Substitutions in a minibinder against a Planktothrix DUF1830 domain-containing protein

Target, the DUF1830 domain-containing protein (possibly a single domain of it): MQTVKLAVDSMKTEILCGYKNPTKQVQILRMETTVRGYFERVIFPGEYCLFVGESNMDLEVYSSGDPTRIELEKISCDTLKVEETE

Starting minibinder, 85 residues: MLKGLSKKQLIRVIRLIMRMKRKIAGGNYSEEDKKFSEALIYVMIKYMAGFPPHKENDERVLKILEKYYKKHPSPELKEIIDALN

A model of the two together, with the target as the first chain:
């Protein structure tokens, strides 16, 4: 943690994130992280993935319900943060 | 590492996806059919969105396609698998 600097600066800090694909479609998770670089993960329906995200960064979730179109949803990594014990 | 698809090969991928969606909608399908359909959708998204090759994900998906080909061989699917190797 956990300095006053972190609370004042919107610095990118690494956070442990969890994501479960709630749909019946395959999804591709994508993110350009500043510390670890390019992140990509294929997540089939019902699968769960743990990954290292960054504060104030969006996870991109790509899917396709219609084979002529690609859908993109952005989810804040902050909302996906896995809670640590204690 | 996947090499990528030509536009003609992408059209074949889309046609296979549509065929699989019709089969699944018809109710006579296996879990393997479902997983195959989703693997094809992965391939389509990678090509259309222009994502770079990703060894782990691409290999996982390629294995799914190859497994399906062993049970349901077709020239169309063989061409797609070869283009992805």
């Amino acid at each position: 943690m956990q300095t006053v600097k972190l609370a004042v600066d919107s610095m990118k800090t690494e956070i442990l994130c969890g994501y479960k694909n709630p749909t019946k479609q395959v999804q591709i998770l994508r993110m350009e992280t500043t510390v670890r670089g390019y992140f990509e993960r294929v997540i089939f329906p019902g699968e769960y993935c743990l990954f290292v995200g960054e504060s104030n960064m969006d996870l991109e979730v790509y899917s396709s319900g219609d084979p002529t179109r690609i859908e993109l949803e952005k989810i804040s990594c902050d909302t996906l943060k896995v809670e640590e014990t204690e | 590492m996947l090499k990528g698809l030509s536009k003609k090969q992408l059209i074949r991928v889309i046609r296979l996806i549509m065929r699989m969606k019709r089969k699944i909608a018809g109710g006579n399908y296996s879990e393997e059919d479902k997983k195959f359909s989703e693997a094809l959708i992965y391939v389509m998204i990678k090509y259309m969105a222009g994502f770079p090759p990703h060894k782990e994900n691409d290999e996982r998906v390629l294995k799914i396609l190859e497994k399906y080909y062993k049970k349901h061989p077709s020239p169309e699917l063989k061409e797609i698998i070869d283009a992805l190797n």

The site spans several target strands and their neighbouring loops. It offers nonpolar and aromatic side chains, including Val26, Ile28, Val42, Phe44, Tyr62, Pro67 and Ile70, alongside the charged Glu40, Arg41 and Glu47. Binder helix 1 meets the target's Pro67 loop, helix 2 lies across the nonpolar surface, and the following loop and helix 3 hydrogen-bond to the backbone of target Glu40 and Val42.

All structures and effects on binding are computational predictions, not measurements. Each step is compared with the parent sequence, meaning the best design up to that point, and substitutions are carried forward only where stated.

Step 1. The substitution p.Lys21Arg replaces a helix 1 lysine that hydrogen-bonds to the backbone of target Gly65 and rests against Pro67. Its predicted consequence is weakened binding. Arginine bonds to the target backbone at both Ser64 and Gly65 but gives up Pro67, which suggests that the extra polar contact does not repay the lost packing.

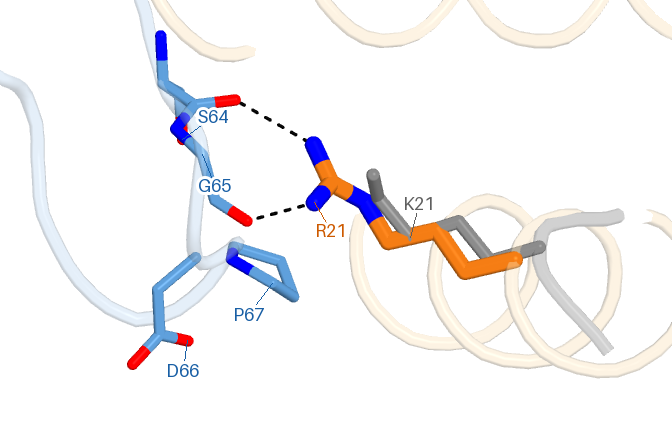
Close-up of p.Lys21Arg, with the old side chain in gray, the new one in orange and target Ser64, Gly65, Asp66 and Pro67 in blue. Dashes in these pictures mark polar contacts in a single prediction; the text follows the consensus of the predictions, so the two can differ.

Step 2. The pair p.Ile45Phe/p.Val61Asp alters helices 2 and 3. Binder Ile45 sits among target Ile28, Tyr62, Ser63, Ser64 and Ile70, while binder Val61 only grazes target Phe44. With this pair, predicted binding gets much worse. The binder cannot be placed reliably, so its new contacts are unknown. A ring may crowd the space that isoleucine fills, or aspartate may be poorly tolerated near an aromatic surface; the two effects cannot be separated.

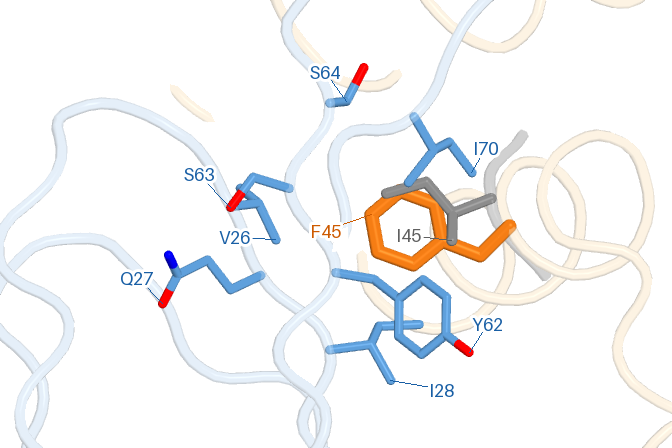
The p.Ile45Phe substitution among target Ile28, Tyr62, Ser63, Ser64 and Ile70.

Step 3. In p.Lys21Phe, an aromatic ring replaces the lysine that contacts target Gly65 and Pro67. If tested, this variant is expected to come out level with the parent sequence. Phenylalanine loses the hydrogen bond but stays against Pro67. Taken with step 1, this implies that covering the proline matters more than bonding to the loop backbone.

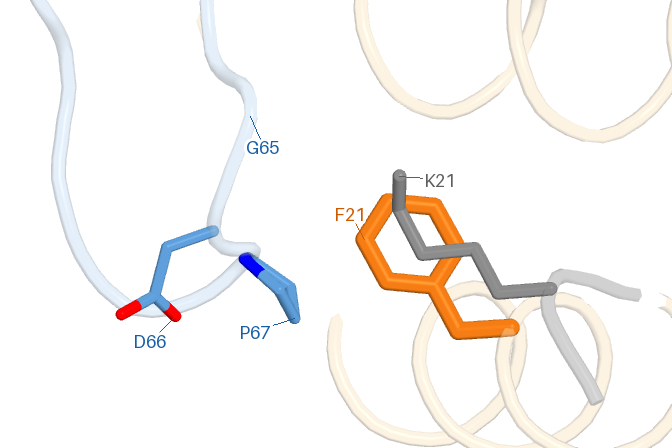
The p.Lys21Phe substitution beside target Gly65, Asp66 and Pro67.

Step 4. The substitution p.Ala49Leu enlarges a helix 2 residue that scarcely reaches target Ile70. For this variant, modelled binding improves. Leucine lies against both Tyr62 and Ile70 of the target, probably burying nonpolar surface that alanine is too short to cover. The variant becomes the parent sequence.

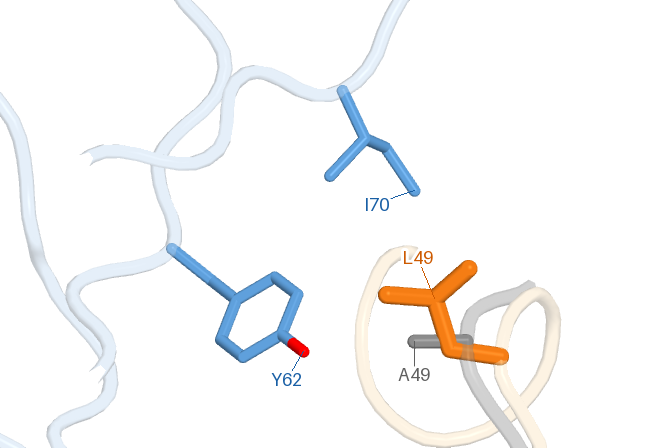
The p.Ala49Leu substitution with target Tyr62 and Ile70.

Step 5. In helix 2, p.Glu38Tyr replaces a glutamate that touches target Gln25, Val26 and Phe44 and hydrogen-bonds to the Val26 backbone. Computed binding after the substitution is on par with that of the parent sequence. Tyrosine covers target Val26, Phe44 and Pro45, so ring packing plausibly offsets the loss of the hydrogen bond and the Gln25 contact.

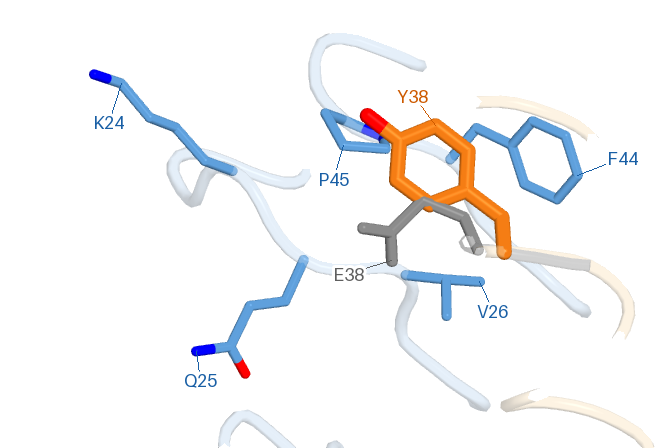
The p.Glu38Tyr substitution near target Gln25, Val26, Phe44 and Pro45.

Step 6. The substitution p.Phe51Met changes a binder loop residue whose ring meets target Ile28, Arg30 and Tyr62. The predicted consequence is preserved binding. Methionine retains Ile28 and Tyr62 but not Arg30, suggesting that a flexible nonpolar chain can stand in for the ring here.

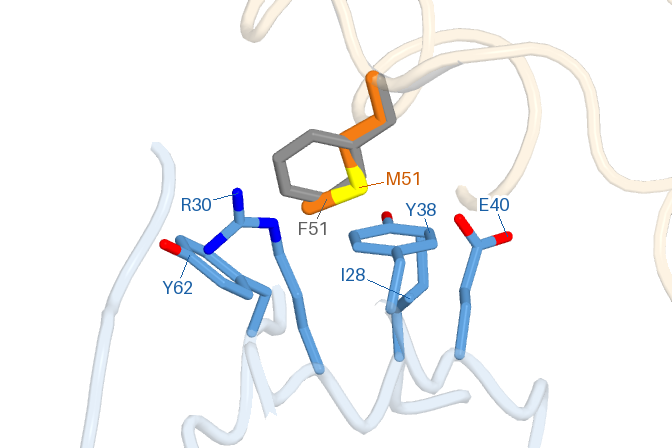
The p.Phe51Met substitution with target Ile28, Arg30 and Tyr62.

Step 7. In helix 3, p.Asn57Ile replaces an asparagine that hydrogen-bonds to the backbone of target Glu40 and Val42 and to the Glu40 side chain, while touching Arg41 and Val42. When it comes to this substitution, predicted binding gets much worse. No dependable arrangement of the complex emerges. The branched hydrocarbon side chain cannot form the amide's hydrogen bonds, which likely leaves polar groups on the target strand without partners.

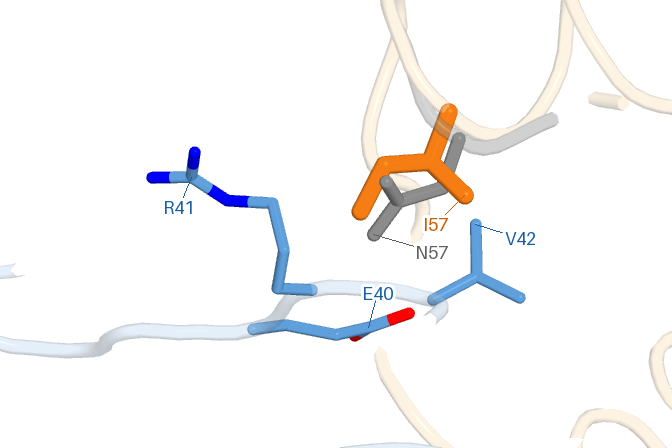
The p.Asn57Ile substitution beside target Glu40, Arg41 and Val42.

Step 8. With p.Asn57Arg, the same asparagine, bonded to target Glu40 and Val42, gives way to a long, positively charged residue. If tested, the variant is expected to fall far behind the parent sequence. The binding geometry is again uncertain. Although arginine could in principle pair with Glu40, it is probably too long for a position so close to the target backbone.

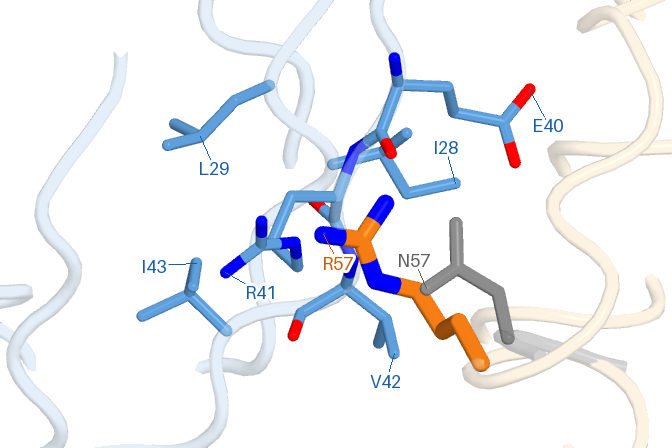
The p.Asn57Arg variant laid onto the earlier design's pose, with target Ile28, Glu40, Arg41 and Val42.

Step 9. The substitution p.Tyr42Phe removes the hydroxyl from a helix 2 tyrosine that lies on target Ile28 and Val42 and hydrogen-bonds to Glu40. For this variant, binding is predicted to persist essentially unchanged. The ring keeps both nonpolar contacts, the hydrogen bond disappears, and binder Asp58 comes near the similarly charged target Glu40. The hydroxyl therefore appears dispensable.

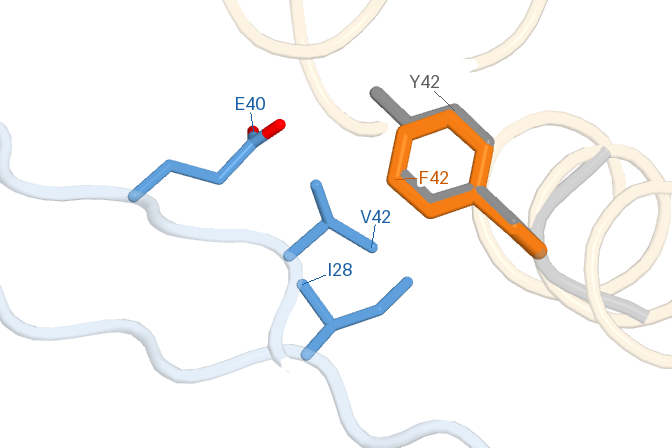
The p.Tyr42Phe substitution with target Ile28, Glu40 and Val42.

Step 10. In p.Tyr42His, a smaller, more polar ring replaces the tyrosine contacting target Ile28, Glu40 and Val42. Modelled binding after this substitution is worse than that of the parent sequence. Histidine still touches Ile28 and Val42, but neither it nor binder Asn57 bonds to the target Glu40 side chain. Binder Asp58 approaches that glutamate, and binder Val61 meets target Val42. Since phenylalanine is tolerated, the cost may come from poorer nonpolar coverage or from the disturbance at binder Asn57.

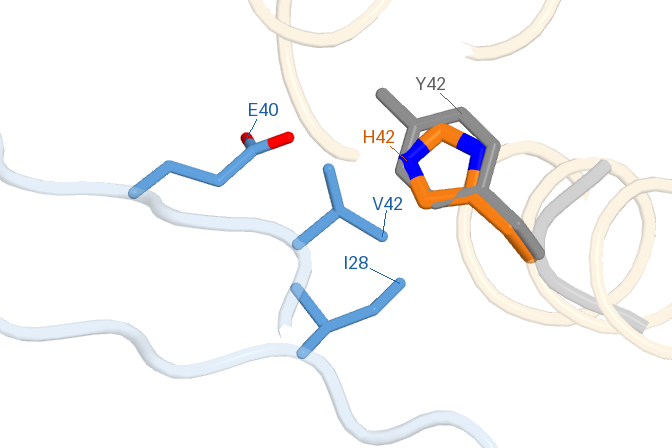
The p.Tyr42His substitution with target Ile28, Glu40 and Val42.

Step 11. The substitution p.Asn57Phe puts a ring in place of the amide that bonds to target Glu40 and Val42. The computed consequence is greatly weakened binding. Phenylalanine rests against target Glu40, Arg41 and Val42 without hydrogen bonds, and binder His54 loses its own bond to the Glu40 backbone. Packing alone apparently cannot replace a short polar group on this strand.

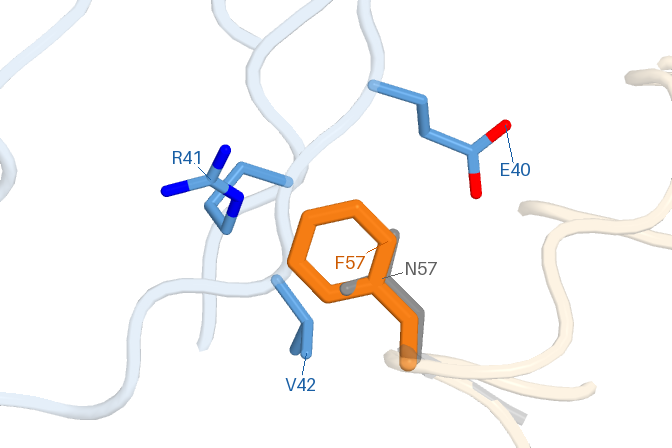
The p.Asn57Phe substitution beside target Glu40, Arg41 and Val42.

Step 12. The pair p.Lys21Phe/p.Glu38Tyr replaces both the lysine at target Gly65 and Pro67 and the glutamate at target Gln25, Val26 and Phe44. With the two together, predicted binding gets better. Binder Phe21 covers target Gly65 and Pro67, and binder Tyr38 covers target Val26, Phe44 and Pro45, while binder Ile45 loses touch with target Ser64. Each substitution is about neutral alone, although step 3 lacks binder Leu49. Two small packing gains may add up, but the contacts do not settle this. Both substitutions enter the parent sequence.

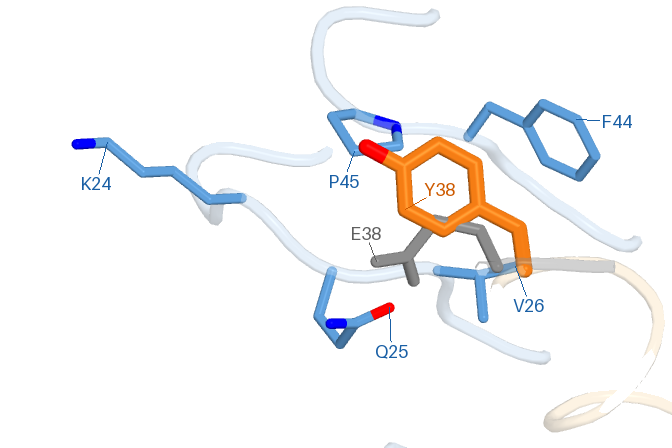
The p.Glu38Tyr member of the pair near target Val26, Phe44 and Pro45.

Step 13. The substitution p.Ile45Glu introduces a charge where the helix 2 isoleucine now contacts target Ile28, Ser63 and Ile70. If tested, it is expected to come out far behind the parent sequence. Glutamate touches target Ile28, Ser64 and Ile70 and bonds to the Ser64 backbone. Binder Lys46 gains target Ile28, while binder Phe21 loses target Gly65. One hydrogen bond probably cannot compensate for stripping water from a carboxylate between nonpolar side chains.

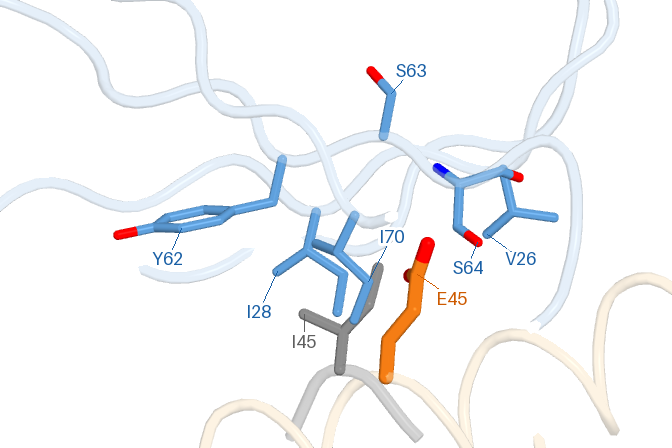
The p.Ile45Glu substitution among target Ile28, Ser63, Ser64 and Ile70.

Step 14. The pair p.Met44Gln/p.Phe51Met changes a helix 2 methionine lying on target Pro67 and the loop phenylalanine lying on target Arg30 and Tyr62. For this variant, modelled binding deteriorates. Glutamine keeps the proline contact and bonds to target Ser64 and the Pro67 backbone, while the new methionine meets target Ile28, Arg30 and Tyr62. Binder Ile45 and Lys46 gain packing, but binder Phe21 leaves target Gly65. Step 6 hints that polarity at position 44 is the liability, although that comparison uses a different parent sequence and the glutamine is not tried alone.

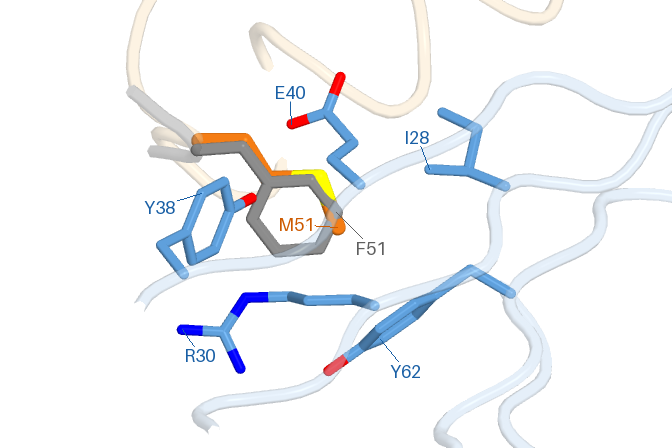
The p.Phe51Met member of the pair with target Ile28, Arg30 and Tyr62.

Step 15. In helix 3, p.Glu56Ile replaces a glutamate that only brushes target Arg41. Predicted binding after the substitution is worse than that of the parent sequence. Isoleucine makes no lasting contact with the target. Binder Lys46 and His54 lose their packing against target Glu40, and His54 its backbone hydrogen bond, although binder Ile45 and Asp58 pick up target Ser64 and Val42, respectively. The effect may be indirect, through a shift of the adjacent binder loop or the loss of negative charge near Arg41.

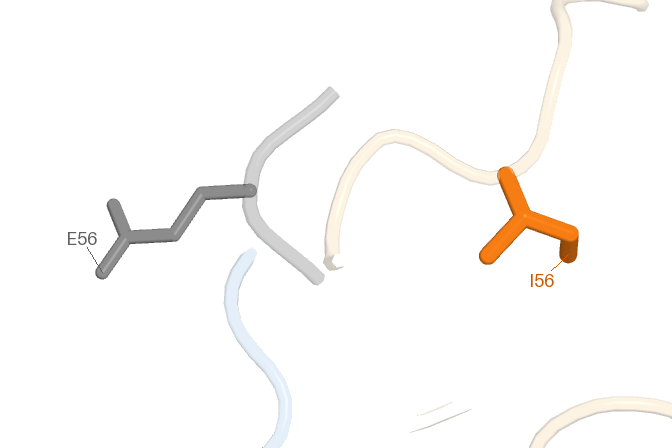
The p.Glu56Ile substitution with the old binder laid onto the new pose and no target residue close enough to draw.

Step 16. The pair p.Ile41Tyr/p.Phe51Gln alters a helix 2 isoleucine touching target Val26 and the loop phenylalanine touching target Arg30 and Tyr62. Its predicted consequence is greatly weakened binding. The complex is too uncertain for contacts to be assigned. Added bulk at binder position 41, lost nonpolar surface at position 51, or both could be responsible.

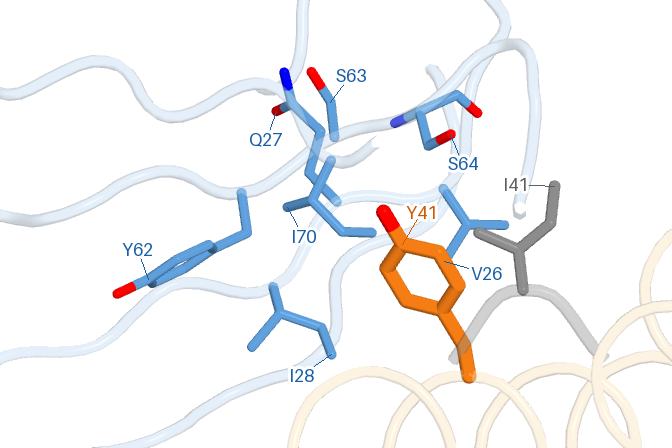
The p.Ile41Tyr substitution near target Val26, Ile28, Tyr62 and Ser64.

Step 17. The substitution p.Asn57Asp exchanges the amide bonded to target Glu40 and Val42 for a carboxylate of similar size. Here, predicted binding gets better. Aspartate stays against target Arg41 and Val42 and keeps the Val42 backbone bond, but loses the bonds to Glu40. Binder Lys46 gains target Ile28 and binder Phe51 gains target Glu40, while hydrogen bonds from binder Tyr42 to target Glu40 and from binder Arg60 to the target Val42 backbone disappear. Unlike the other replacements, aspartate preserves a short hydrogen-bond acceptor, and its charge may suit nearby Arg41, though no salt bridge is seen. The substitution is carried forward.

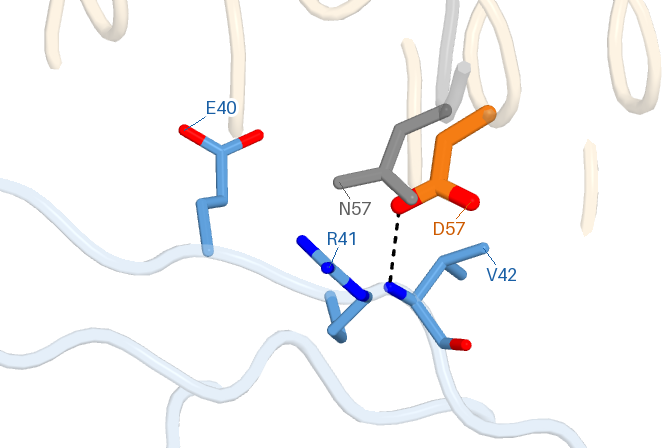
The p.Asn57Asp substitution beside target Glu40, Arg41 and Val42.

The best design overall carries p.Lys21Phe/p.Glu38Tyr/p.Ala49Leu/p.Asn57Asp. It is predicted to bind far better than the starting design, and its interface is modelled with confidence.

Final sequence: MLKGLSKKQLIRVIRLIMRMFRKIAGGNYSEEDKKFSYALIYVMIKYMLGFPPHKEDDERVLKILEKYYKKHPSPELKEIIDALN

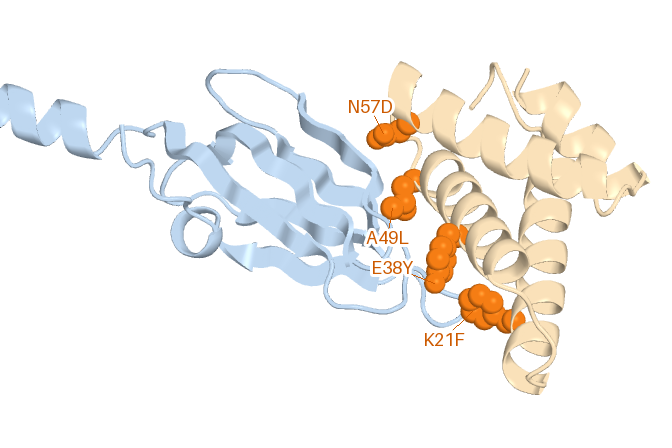
The whole final complex, with the target in pale blue, the binder in pale orange and the side chains that differ from the start as orange spheres.

Against this target, the predictions favor a largely nonpolar helix 2 face. Binder Ile41, Tyr42, Ile45, Met48 and Leu49 cover target Val26, Ile28, Val42, Tyr62 and Ile70, with leucine preferred over alanine at position 49. Binder position 42 accepts tyrosine or phenylalanine, and loop position 51 accepts phenylalanine or, as a single change, methionine. On the flanks, aromatic residues at binder positions 21 and 38 are favored together, over target Pro67 and over target Phe44 and Pro45.

Along the target strand from Glu40 to Val42, the predictions favor a short hydrogen-bond acceptor at binder position 57, with aspartate ahead of asparagine. The final model also retains the bond from binder His54 to the target Glu40 backbone, and salt bridges from binder Lys46 and Arg60 to target Glu40 and Glu47, respectively.

In the binder, the predictions disfavor long or nonpolar residues at position 57, glutamate at 45, histidine at 42, arginine at 21 and isoleucine at 56. Larger rings at 41 and 45, glutamine at 44 or 51, and aspartate at 61 are suspect only from paired substitutions. New hydrogen bonds to target Ser64 accompany weaker predicted binding each time they appear, so nonpolar coverage looks the better way to engage that loop.